Student: A phenylalanine on a loop sits amid this site on an NAD(P)H-dependent oxidoreductase from Ignavibacteriota.

The target's sequence is: MTQIAVVNGSVQENNYLGFALKILISELKKHKDYSIVEVNLKDFNLPFPGEKIENDDSPKLRKILKTSDAYVLGTPEYNGTFTAKLKLMIENSGYPSLLKDKPISLIGIASGVLGAVKSLEHLRSVCSHIGGFALPRAVSVSHVEDRFSEDGKSLDTMVEKEIRNLAKNLINFLTSINKHLSA

The starting minibinder is: MMSKRVKITKIVALEFYLANPDLFSESDLENIRKILAYLKEDKDDPNLRRFFKSDEEIDEFIRRLR

How do they meet?

Tutor: The binder's first helix lies across that residue, target Phe133, and a target helix bearing Phe173, Ile177 and Leu181. The following binder loop reaches target Pro136 and Arg137. The binder has 66 residues, so higher numbers always belong to the target. All structures and binding effects here are computed, and only experiments could confirm them.

Student: What happens with the binder swaps Lys10Tyr and Arg63Ala?

Tutor: Predicted affinity is far lower. Lys10 originally rests on target Phe133, while Arg63 grazes Ser128, His129 and Gly131. The variant cannot be placed reliably, so its contacts offer no explanation.

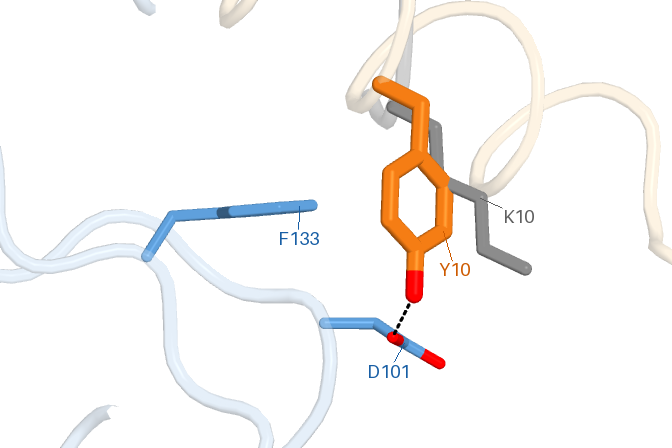
Lys10Tyr beside target Asp101 and Phe133, with the old side chain gray, the new one orange and target residues blue. The close-ups each come from a single predicted structure, whose polar contacts are dashed; the text goes by what most predictions agree on, which may be fewer bonds.

Student: And Phe16Trp, Tyr17Gln and Asn20Glu?

Tutor: They come out behind the start in the prediction. Trp16 touches more of the target and Glu20 forms a salt bridge with Arg137, but positions 17 and 23 lose their packing against Pro136. That loss may outweigh the gains.

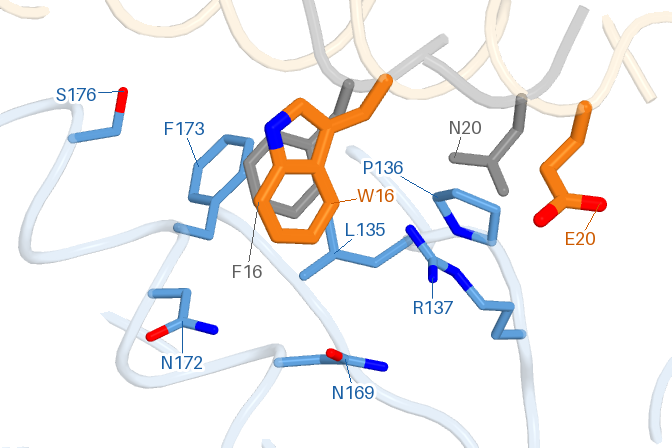
Phe16Trp and Asn20Glu near target Pro136, Arg137, Asn172 and Phe173.

Student: What about Val6His with Ala13Ile?

Tutor: That pair is predicted to bind worse. Val6 lies against target Asp101, and Ala13 against Phe133 and Phe173. Isoleucine may crowd those rings, though the variant has no dependable pose to check.

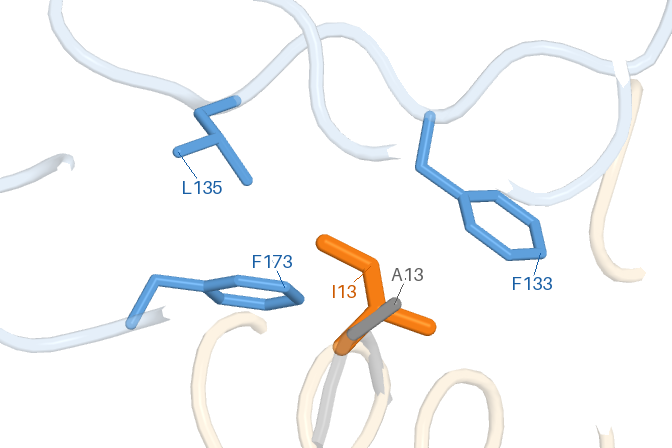
Ala13Ile beside target Phe133, Leu135 and Phe173.

Student: How do Arg63Gln and Arg66Leu fare?

Tutor: Predicted affinity is about the same, so the start remains the running best. Gln63 hydrogen-bonds to the backbone of target Ser128 and His129. Leu66 replaces a positive charge near Arg124 with packing and a backbone hydrogen bond. These attractive-looking contacts bring no clear gain.

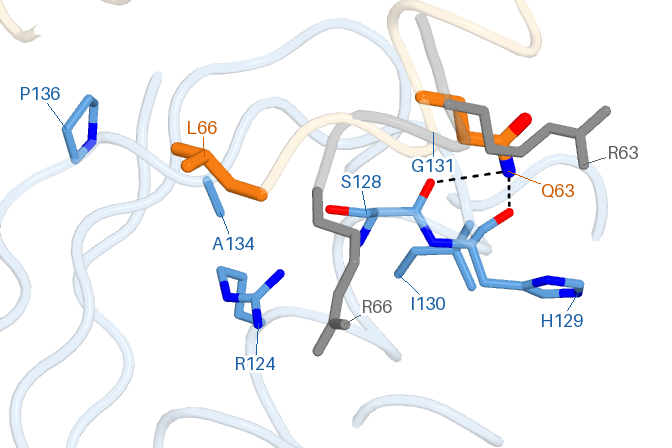
Arg63Gln and Arg66Leu near target Arg124, Ser128, His129 and Pro136.

Student: What do Phe51Tyr and Ile62Phe do?

Tutor: They come out far ahead in the prediction, and both enter the running best. Position 51, in the third helix, has no steady target contact either way. Position 62, in the fourth, still meets target Phe133, now ring against ring, which plausibly fits better. Binder Asn20 and Leu23 also gain packing against Arg137, Leu65's backbone hydrogen-bonds to Ser128, and Arg66 no longer sits near Arg124. Neither swap is tested alone, so the credit stays undivided.

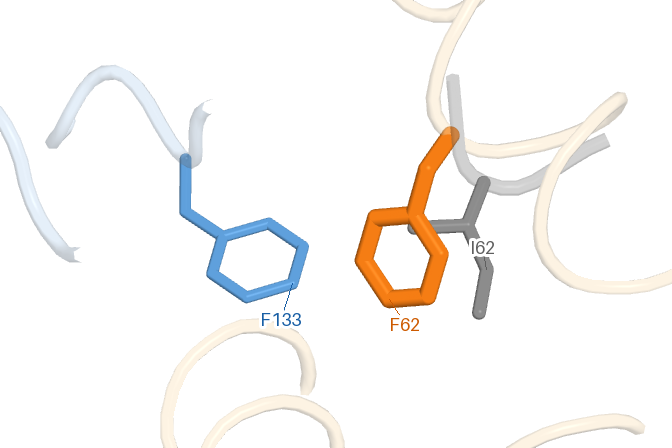
Ile62Phe beside target Phe133.

Student: From there, what about Lys4Arg, Phe62Tyr and Arg63Thr?

Tutor: This is a far poorer predicted binder. All three positions keep their target partners, Leu181, Phe133 and His129 respectively, and Arg4 adds hydrogen bonds to the target backbone. However, the newly gained Arg137 packing and Ser128 hydrogen bond disappear, suggesting that the binder sits less snugly.

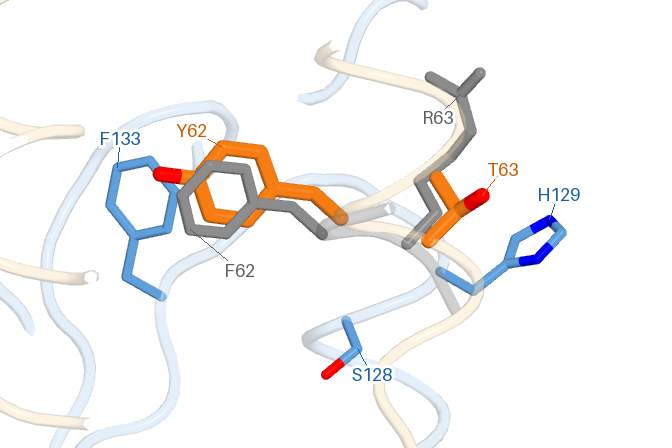
Phe62Tyr and Arg63Thr near target Ser128, His129 and Phe133.

Student: And Lys10Glu with Arg66Tyr?

Tutor: They are predicted to impair binding greatly. Glu10 still touches target Phe133 but brings negative charge toward Asp101, which may repel it. Tyr66 gives up the salt bridge that Arg66 makes with target Glu121 in the running best. Binder Phe62 and Arg63 also lose their packing.

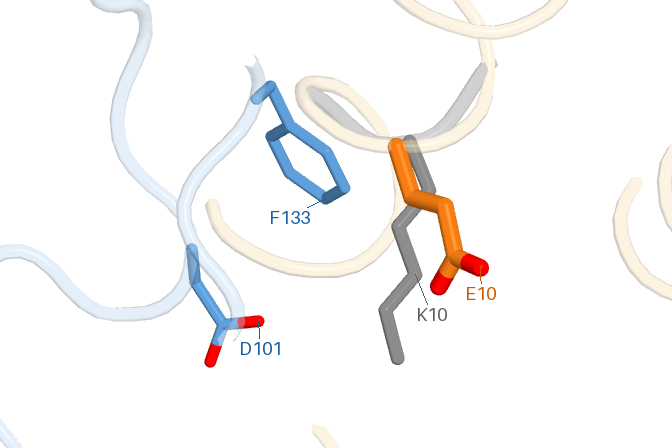
Lys10Glu beside target Asp101 and Phe133.

Student: The next step combines Val6Thr, Ile8Ala and Asp42Pro. How does it do?

Tutor: It comes out roughly level in the prediction and is not kept. Thr6 stays against target Asp101, and loop position 42 has no steady contact. Ala8 keeps Leu181 but loses Ile177 and His180, while binder Arg5 settles against Ile177 and Leu181, perhaps compensating.

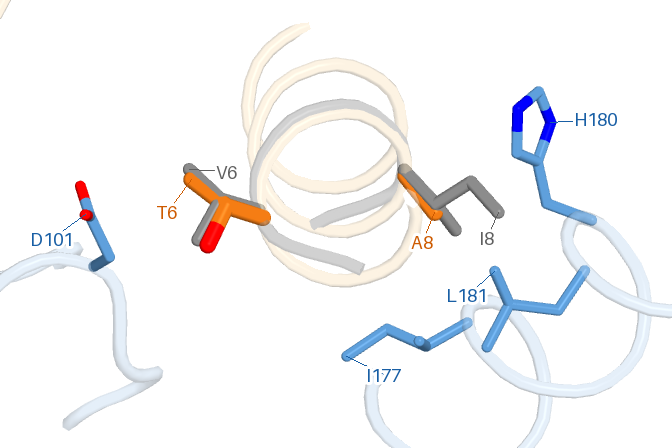
Ile8Ala and Val6Thr near target Asp101, Ile177, His180 and Leu181.

Student: What about Glu15Arg, Phe62Leu and Leu65Tyr?

Tutor: Predicted affinity is much lower. Arg15 gains a hydrogen bond to target Ser176, but Leu62 loses Phe133, Tyr65 loses the bond to Ser128, and binder Asp22 loses its salt bridge with Arg137. The binder's far end seems to loosen its hold.

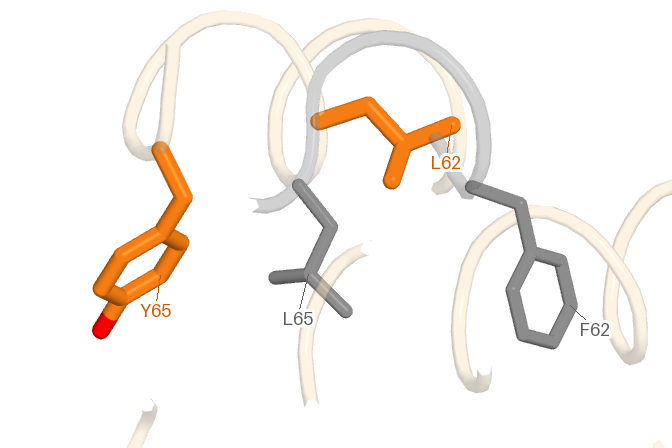
Phe62Leu and Leu65Tyr, with the old binder laid onto the new pose and no target residue close enough to draw.

Student: And Lys4Glu, Ile11Val and Tyr17Phe?

Tutor: That design is predicted to bind worse. Glu4 only brushes target Leu181, where lysine packs, and binder Leu23 slips off Arg137. Position 11 still skims His180, and Phe17 keeps Pro136. These modest changes single out no cause.

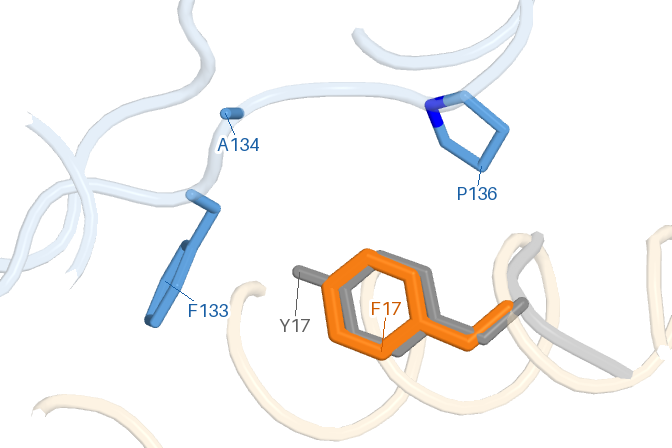
Tyr17Phe beside target Phe133, Ala134 and Pro136.

Student: How about Ile11Arg with Phe16Thr?

Tutor: It comes out far behind in the prediction, with no trustworthy pose. Ile11 hardly reaches target His180, whereas Phe16 lies against Asn172 and Phe173. A small polar threonine probably cannot replace that ring, though Arg11 may contribute.

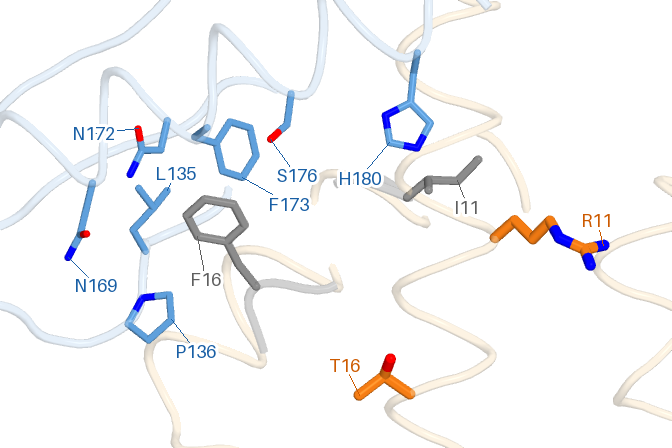
Phe16Thr and Ile11Arg laid onto the earlier design's pose, near target Asn172, Phe173 and His180.

Student: What if Val6Thr and Ile8Ala come without the proline?

Tutor: Predicted binding is essentially unchanged, and the running best stands. Thr6 keeps target Asp101, Ala8 keeps only Leu181, and binder Arg5 again moves in. Asp42Pro therefore seems to matter little.

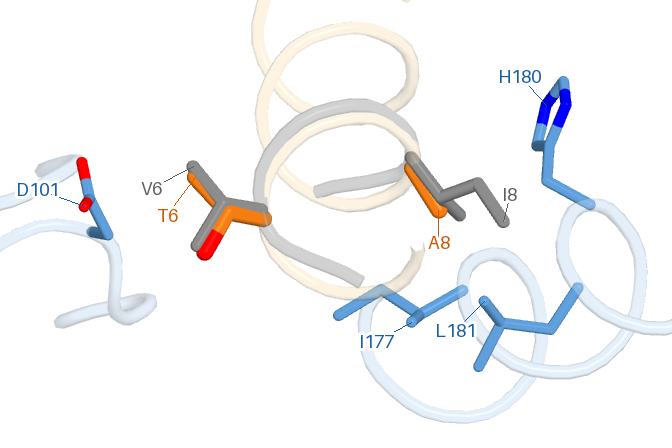
Ile8Ala and Val6Thr beside target Asp101, Ile177, His180 and Leu181.

Student: And Ile11Leu with Arg63Thr?

Tutor: The pair is predicted to bind far worse. Beforehand, Ile11 skims target His180 and Arg63 leans on His129; afterward, no reliable placement emerges to explain the drop. Both steps containing Arg63Thr fall far behind, but neither isolates it.

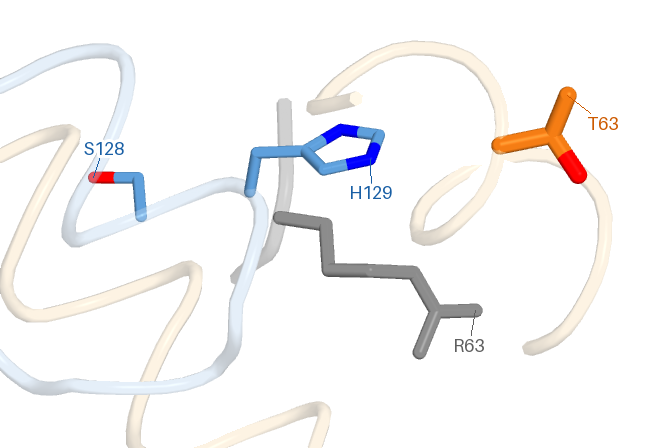
Arg63Thr laid onto the earlier design's pose, beside target Ser128 and His129.

Student: What do Ile8His and Lys10His give?

Tutor: A much poorer predicted binder, whose position on the target is uncertain. Ile8 normally meets Ile177, His180 and Leu181, and Lys10 meets Phe133. Polar rings may suit these largely greasy surfaces less than aliphatic chains do.

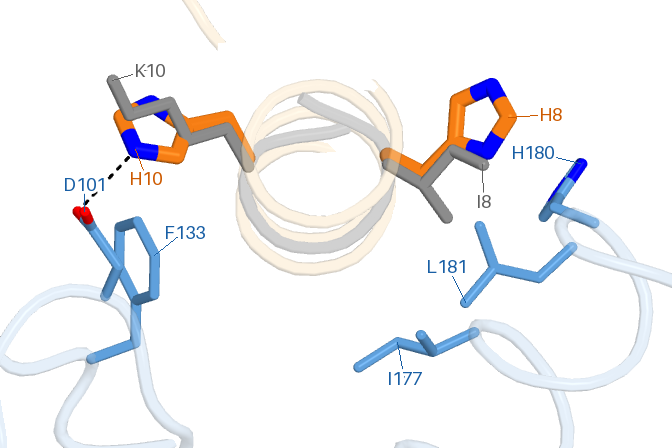
Ile8His and Lys10His near target Phe133, Ile177, His180 and Leu181.

Student: How do Val6Thr, Phe24Tyr and Ile32Met fare?

Tutor: They are predicted to improve binding, and all three join the running best. Thr6 keeps target Asp101, loop residue Tyr24 now grazes Pro136, and Met32, in the second helix, has no steady target contact. Binder Tyr17 gains a hydrogen bond to Ala134's backbone, and binder Asp59 no longer sits near the like-charged Asp101. The benefit may be indirect, and no single swap can claim it.

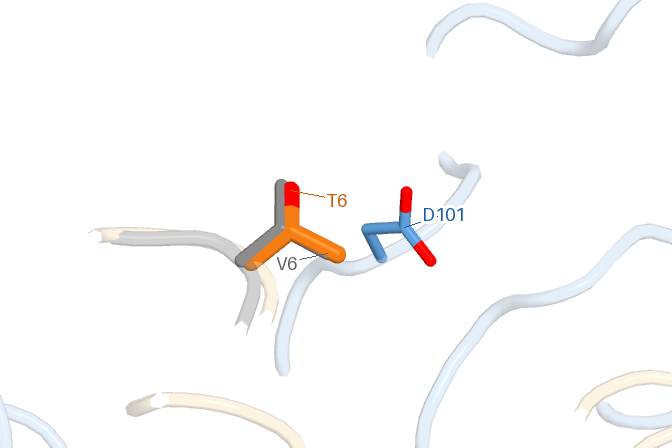
Val6Thr beside target Asp101.

Student: And Ile8Ala with Asn20His?

Tutor: Predicted affinity stays about level, so neither is kept. His20 preserves asparagine's packing and its hydrogen bond to target Arg137. Ala8 loses Ile177 and His180, but binder Arg5 and Ile11 pick them up, possibly offsetting the loss.

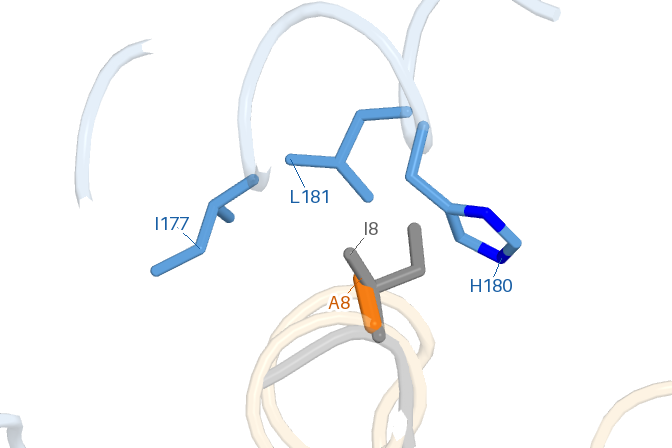
Ile8Ala beside target Ile177, His180 and Leu181.

Student: Which design is best overall?

Tutor: The one carrying Val6Thr, Phe24Tyr, Ile32Met, Phe51Tyr and Ile62Phe. It is predicted to bind far better than the start, with a confidently modelled interface.

Its sequence is: MMSKRTKITKIVALEFYLANPDLYSESDLENMRKILAYLKEDKDDPNLRRYFKSDEEIDEFFRRLR

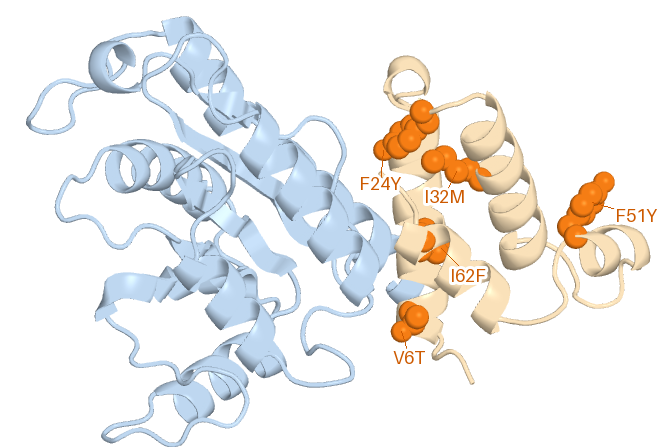
The final complex, with the target pale blue, the binder pale orange and side chains that differ from the start as orange spheres.

Student: So what does this target want from a binder?

Tutor: The predictions favor a largely nonpolar face over target Phe133, Phe173 and Ile177. On the binder, that means compact Thr9, Val12 and Ala13, lysine's long chain at 10, and phenylalanines at 16 and 62. Around target Pro136 and Arg137, they favor Tyr17 for packing and a hydrogen bond, a hydrogen-bonding side chain at 20, acidic Asp22 and nonpolar Leu23. Binder Arg63 and Leu65 hold the edge at His129 and Ser128, while position 8 appears to tolerate alanine.

They disfavor designs that replace Lys10, Phe16 or Phe62, enlarge Ala13, alter Ile11 or put threonine at 63. Those swaps always come with others, so each warning is an inference. Above all, the predictions favor keeping the packing around target Phe133 and Pro136 over trading it for an extra polar contact.